Mutating a nanobody against a Chloroflexota response regulatory domain protein

The nanobody covers a mostly helical surface of its target, a response regulatory domain-containing protein from Chloroflexota. Hydrophobic and polar side chains mingle there, beside a loop bearing an aspartate.

Target: MVAYGTNRNINELQTVLIISRDVELVSLWETFFEQKNYRVVSEATAVRGLQSAQMLTPALILLNFDGSLPLEEQLEICQSVRLTTDGTLILLAPERDKLEIAKYYRAGVDEYISTPISPMALVIKCVTWLARQDWIVPRRQPIQVFV

Starting nanobody: QVQLVESGGGLVQPGGSLRLSCAASGSSGSYSATGWYRQAPGKQRELVAHILDDDSTLYADSVKGRFTISRDNAKNTVYLQMNSLKPEDTAVYYCNELTRYRTGGGRYGGSRYNSWGQGTQVTVSS

A model of the two together, with the target as the first chain:
């Protein structure tokens, strides 16, 4: 008989970064993530979001576009976030066709989710991504220092 | 390792223009982004403008339409053209380069390097 507890230092809570202009929705997401023991940081703009991603190295970034930005600008933001951090990048946006969705993935998005989605359903999906990170075998290898 | 040197700061009247330069030396990685940050007295450093390897750009809302970031790859230099300057633009401006090197497998692998310049003062005063 063996019982394992998870040793988690309170100061080592994983950080979720939310980038969204929707204050009410962000408030709901923050509540649900915090109930699941995540530290949440929220930014209303991509530029502030990039700054926070660099400083905080979040485990997950939730990027919510409300449809007001052109696709090209959305892609630029996704690419910048991907360059800035290794965290899981979840993109929320209105419905897109397959070609547009493929562009999100090429920009470094890990999952595109069409809106609307219930706030709790989104948080559960994000937590599922965070849990899967514990199962991924590290891909770091000491090779190819020459290019 | 990348070394960054800023230049072009100075004193200018409101409505004036300045062009900042960020000259890079040393090796650059497979993917990079260069950003201009600024820090006013008593305030936190903030990102002003950002340019990727493919020349894609992002701007803070406070500078959109007035500032332009651009790159000259032949000179390894990134510029910030600042037009219609306001007293609120007064700050020390810092250049930052974030570079990722591919040293392993996976699209998200590789070492990440964050380089800062020493800063250049911009003062907008009548």

Numbering is sequential along each chain, and residues belong to the nanobody unless marked as the target's. Initially, the framework meets target V47, L50, Q51 and Q54, CDR2 lies along target E76 to S80, and CDR3 covers target R82 to D86. All structures and binding outcomes here are computed predictions, not measurements. Each design is compared with its parent, the best design so far.

Problem: What follows from S to G at position 56 and S to T at position 111?

Solution: The pair is predicted to improve binding greatly and becomes the parent. In CDR2, S56 rests against target E76, which glycine only grazes. Position 111 has no stable contact either way. Elsewhere, hydrogen bonds form from H50 to target S80 and from R100 to the target T85 backbone. Glycine's flexibility may help CDR2 settle, but neither mutation is tested alone.

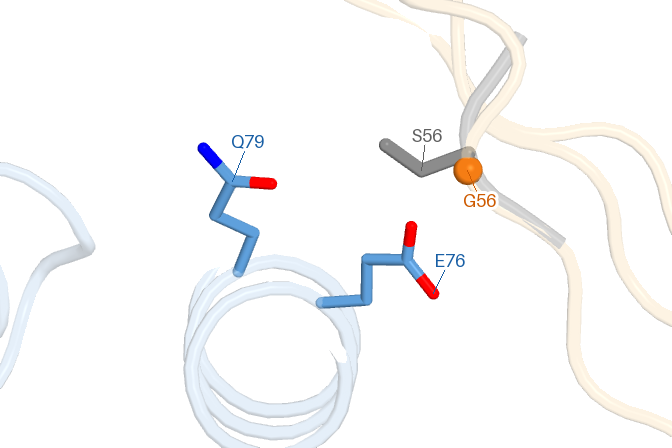
S to G at position 56, with the old residue gray, the new orange, and target E76 and Q79 blue. Dashes in these pictures mark polar contacts in a single prediction; only those that persist from model to model count as bonds in the text.

Problem: How do L to F at position 58 and N to D at position 114 fare?

Solution: They are expected to reduce affinity sharply. In the parent, L58 makes hydrophobic contact with target I77, while N114 skims target Q54. The design has no reliable pose, so its new contacts are unknown. Phenylalanine may be too bulky.

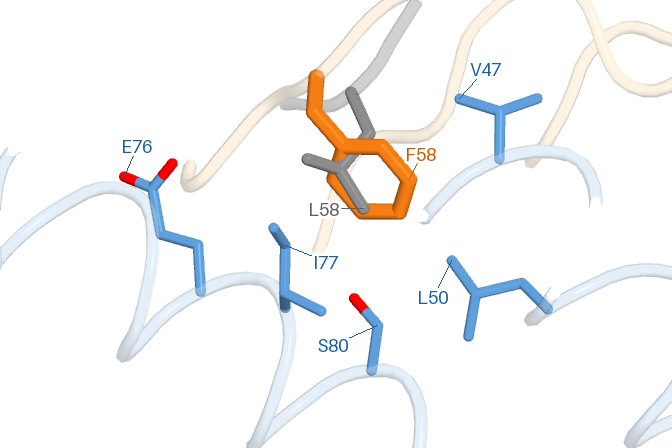
L to F at position 58, near target V47, L50 and I77.

Problem: What about A to S at position 33 with L to D at position 98?

Solution: Predicted binding is severely impaired. A33 in CDR1 and L98 in CDR3 both lie against target L83, with L98 also covering target T84. No dependable pose emerges, plausibly because burying polar groups, especially a carboxylate, against leucine is costly.

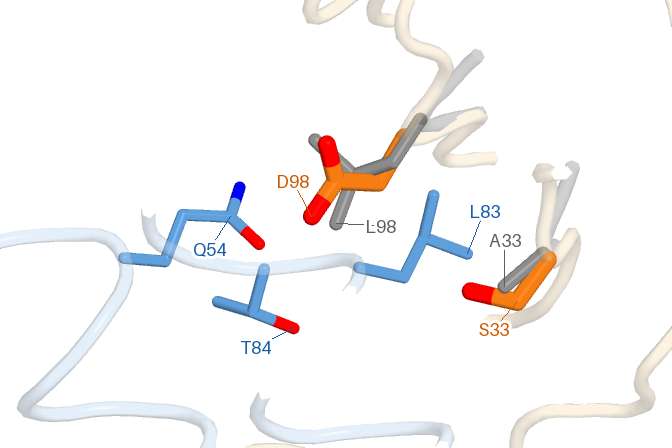
L to D at position 98 and A to S at position 33 on the parent's pose, near target L83 and T84.

Problem: How does CDR2 respond to L to F at position 52 and T to I at position 57?

Solution: A large reduction in affinity is expected. L52 sits against target S80, and T57 hardly reaches target E76. The design cannot be placed confidently, perhaps because the ring crowds the helix.

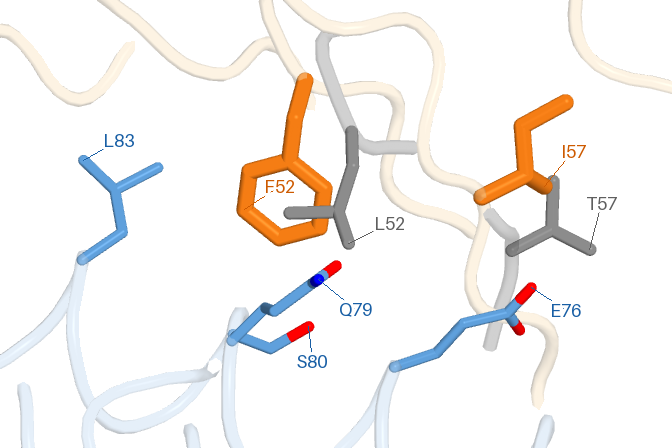
L to F at position 52 and T to I at position 57, near target E76 and S80.

Problem: What comes of Y to L at position 31 and Y to T at position 108?

Solution: Together they are predicted to impair binding greatly. Y31 contacts target L83 and Y108 contacts target R82. Smaller side chains may leave gaps, but with two mutations and an uncertain pose, the cause stays open.

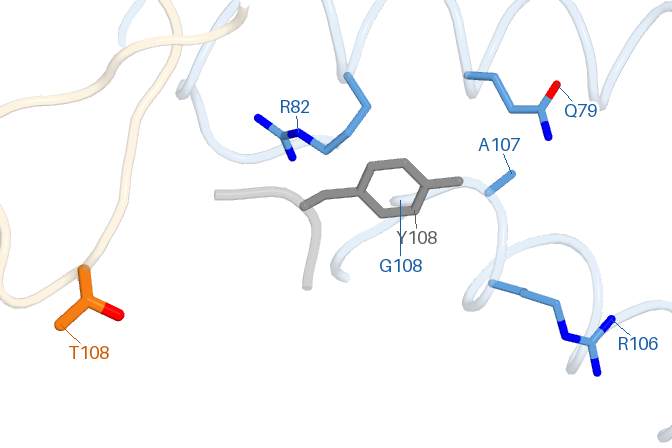
Y to T at position 108 on the parent's pose, near target Q79 and R82.

Problem: What do L to K at position 58 and T to I at position 103 do?

Solution: Expected affinity is much reduced, and no convincing pose remains. T103 has no lasting contact, so suspicion falls on placing lysine's charge where L58 meets hydrophobic target I77.

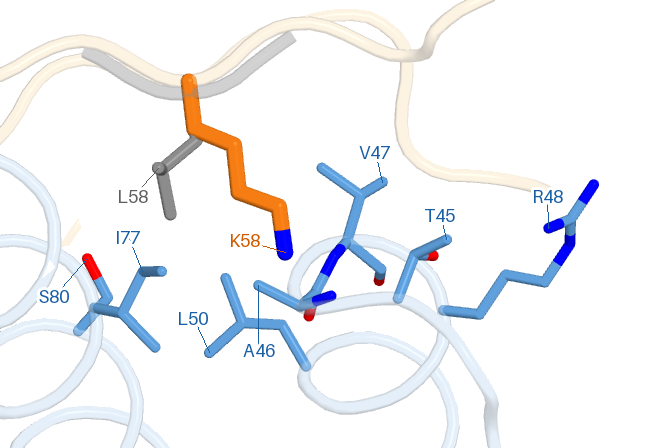
L to K at position 58 on the parent's pose, near target A46, V47 and I77.

Problem: How does the design with H to A at position 50 and R to Y at position 100 compare?

Solution: These mutations are predicted to impair binding severely, leaving the pose unresolved. H50 hydrogen-bonds to target S80, while R100 bonds to the backbone of target R82, L83 and T85 and forms a salt bridge with target D86. Alanine's side chain cannot hydrogen-bond, and tyrosine brings rigid bulk without charge. Either could matter.

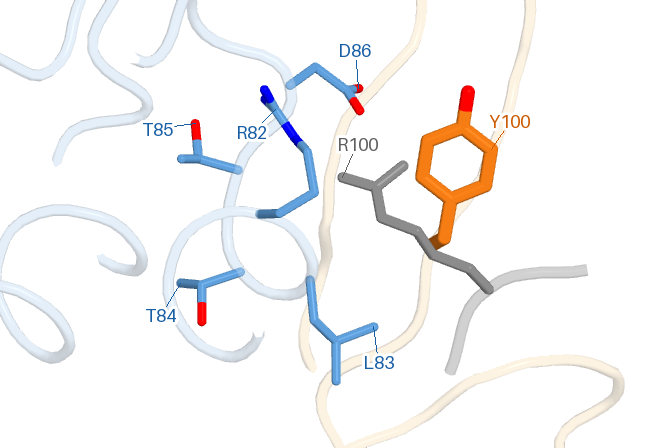
R to Y at position 100 on the parent's pose, beside target R82 to D86.

Problem: What happens with Y to I at position 59 and R to L at position 100?

Solution: Predicted binding is about unchanged, and the parent stays. Both residues at 59 merely brush target V47. L100 gives up arginine's polar contacts but stays against target L83. Elsewhere, N96 loses its hydrogen bond to target Q54, R112 gains bonds to the backbone of target R82 and L83, and K64 pairs with target E73. These gains may compensate.

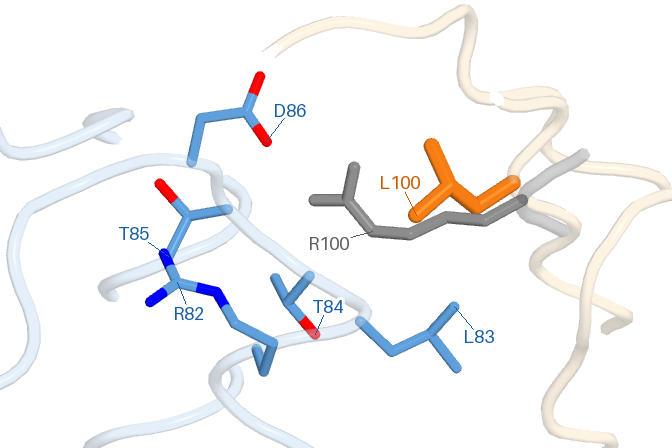
R to L at position 100, beside target L83 and D86.

Problem: What is the effect of N to E at position 114?

Solution: Affinity is expected to stay about level, so the parent is kept. The longer glutamate hydrogen-bonds to target Q54, which asparagine scarcely reaches. However, R100 loses its bonds to the backbone of target R82 and T85, possibly cancelling the gain.

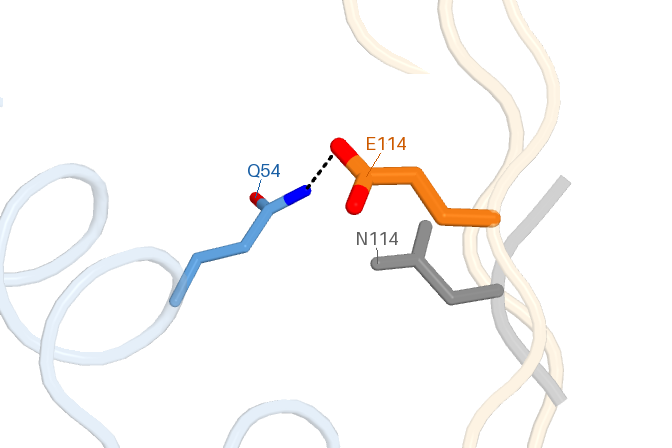
N to E at position 114, beside target Q54.

Problem: Where do L to D at position 58 and Y to L at position 113 lead?

Solution: They are expected to reduce affinity greatly, and the model finds no firm placement. Y113 has no steady partner, making the likelier cause a short, charged aspartate replacing leucine against target I77.

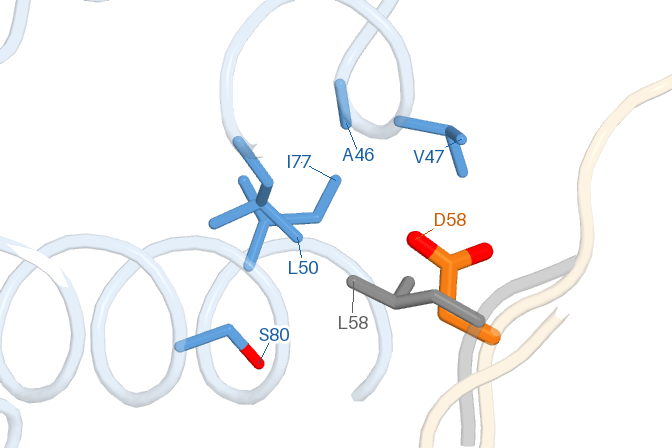
L to D at position 58 on the parent's pose, near target L50 and I77.

Problem: What about L to P at position 58 with N to R at position 114?

Solution: Strongly impaired binding is predicted, with no trustworthy pose. Proline could distort the strand and forfeit leucine's contact with target I77. Arginine also adds bulk and charge where N114 lightly touches target Q54, and the effects cannot be separated.

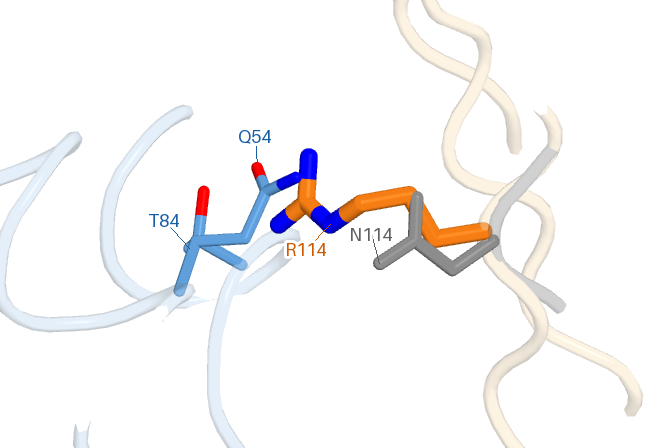
N to R at position 114 on the parent's pose, near target Q54 and T84.

Problem: How does L to Y at position 52 fare?

Solution: This mutation alone is predicted to impair binding greatly. Leucine fits against target S80, whereas the tyrosine design finds no reliable pose. Together with the earlier phenylalanine, this suggests too little room for a ring.

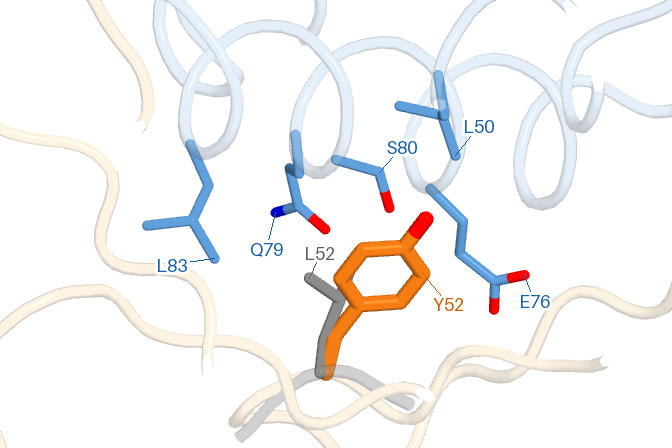
L to Y at position 52 on the parent's pose, near target E76, Q79 and S80.

Problem: What does D to E at position 55 do?

Solution: It is expected to enhance affinity and is carried forward. Neither acidic side chain holds a target contact, although H50 now reaches target L50. The contacts at position 55 do not explain the gain.

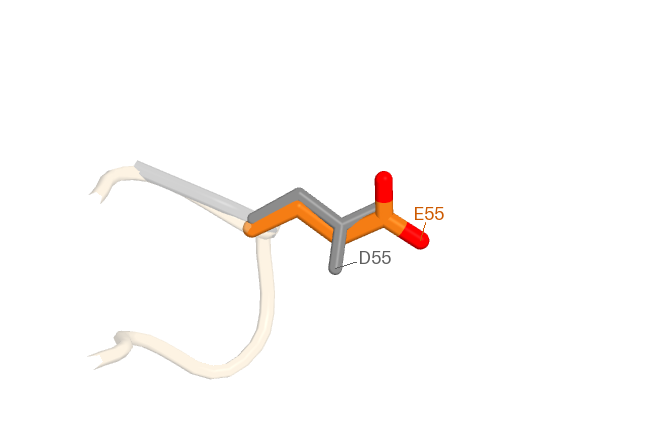
D to E at position 55, with no target residue close enough to draw.

Problem: What follows from R to N at position 100 and R to K at position 107?

Solution: The mutations are predicted to impair binding. N100 barely meets target L83 and loses arginine's backbone hydrogen bonds and its salt bridge to target D86. The pose shifts, and position 107 trades contact with target W129 for target G108, the target V109 backbone and a salt bridge to target D110. These apparently fail to compensate. Unlike leucine, asparagine may offer target L83 too little hydrophobic surface.

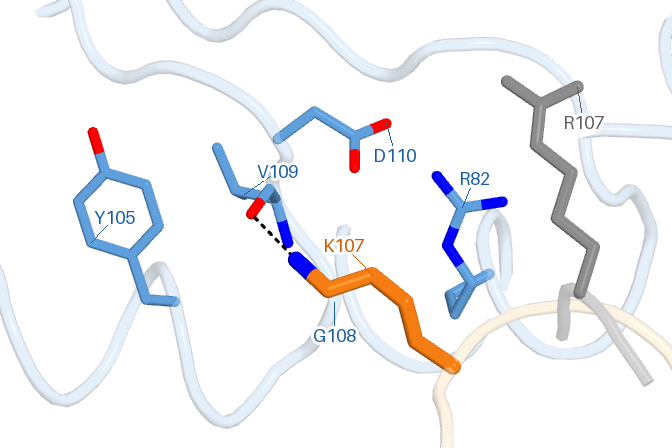
R to K at position 107, with the parent laid onto the new pose, near target G108, V109 and D110.

Problem: How do L to F at position 52 and Y to F at position 108 affect binding?

Solution: A steep reduction in affinity is expected, and the pose is uncertain. The parent's L52 nestles among target E76, Q79 and S80, and Y108 lies against target R82. Crowding at 52 would match the earlier designs, though losing the hydroxyl at 108 may contribute.

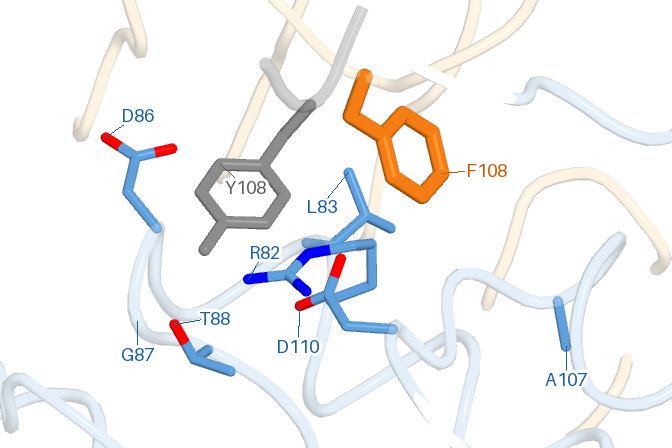
Y to F at position 108 on the parent's pose, near target R82 and D110.

Problem: What results from T to A at position 57?

Solution: Expected affinity is reduced. Both residues only graze target E76, yet the pose shifts. N96 and W116 lose contact with target Q54, while Y37 gains a hydrogen bond to it and the R45 backbone gains one to target Q51. Branched threonine may help hold CDR2 in shape.

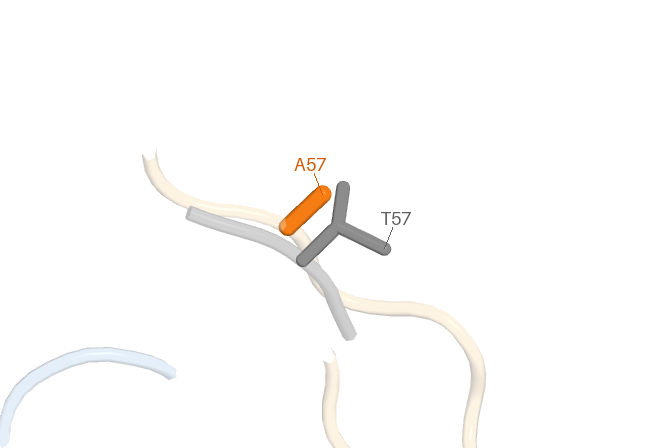
T to A at position 57, with no target residue near enough to show.

Problem: How does R to N at position 112 compare?

Solution: It is predicted to impair binding severely. R112 lies against target T84 and hydrogen-bonds to its backbone, whereas asparagine only brushes target L83 and I143 in a shifted pose. R100 also loses its bond to the target R82 backbone. Arginine's reach probably helps anchor CDR3.

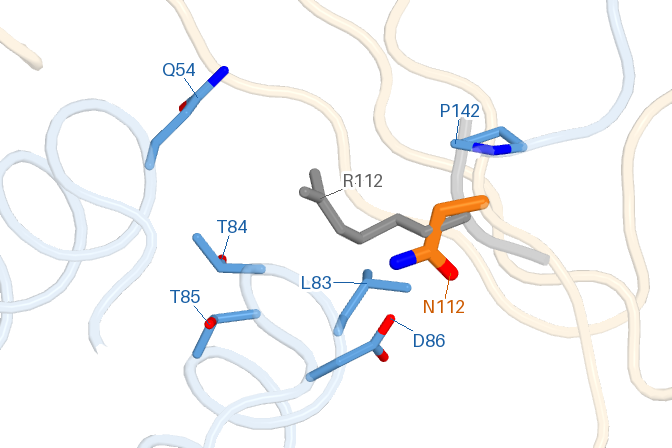
R to N at position 112, near target L83, T84 and D86.

Problem: What happens with Y to D at position 31 and Y to L at position 59?

Solution: The pair is expected to enhance affinity and is kept. Position 31 exchanges packing against target L83 for a hydrogen bond to target Q79, whose amide suits a carboxylate partner. Position 59 still just skims target V47. L58 moves from target I77 to target A46, Y37 settles against target Q54, and R107 against target Y105. Either mutation could be responsible.

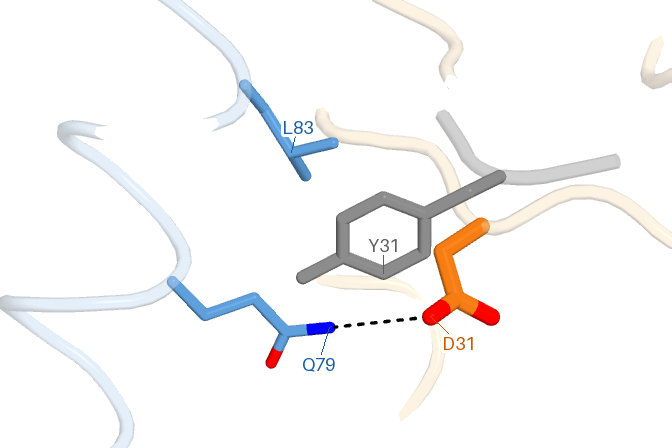
Y to D at position 31, beside target Q79 and L83.

This design is the best overall, carrying D31, E55, G56, L59 and T111. Together these are predicted to improve binding greatly over the start, with a confidently modelled interface.

Final nanobody: QVQLVESGGGLVQPGGSLRLSCAASGSSGSDSATGWYRQAPGKQRELVAHILDDEGTLLADSVKGRFTISRDNAKNTVYLQMNSLKPEDTAVYYCNELTRYRTGGGRYGGTRYNSWGQGTQVTVSS

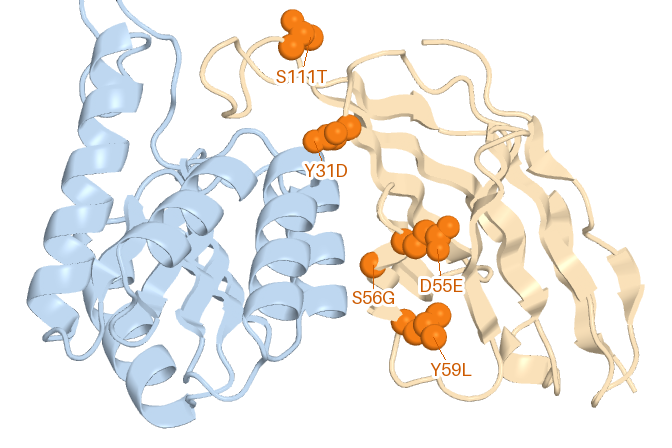
The whole final complex, with the target pale blue, the nanobody pale orange and side chains differing from the start as orange spheres.

For this target, the predictions favor aliphatic side chains against the helices: L52 on target E76, Q79 and S80, L58 near target A46 or I77, and L98 on target L83 and T84. Framework Y37, R45, L47 and W116 cover the target helix from V47 to M55, and aromatic Y108 lies across target R82. Around this packing they favor hydrogen-bonding partners, with D31 at target Q79, H50 at target S80, and especially the long R112 reaching target T84 and D86. R100 also pairs with target D86, although a design with leucine there holds level, and position 114 accepts asparagine or glutamate beside target Q54.

The predictions disfavor rings at 52, alanine at 57 and asparagine at 112. With less certainty, since the evidence comes from paired mutations, they also disfavor charge, proline or phenylalanine at 58, aspartate at 98, and tyrosine or asparagine at 100.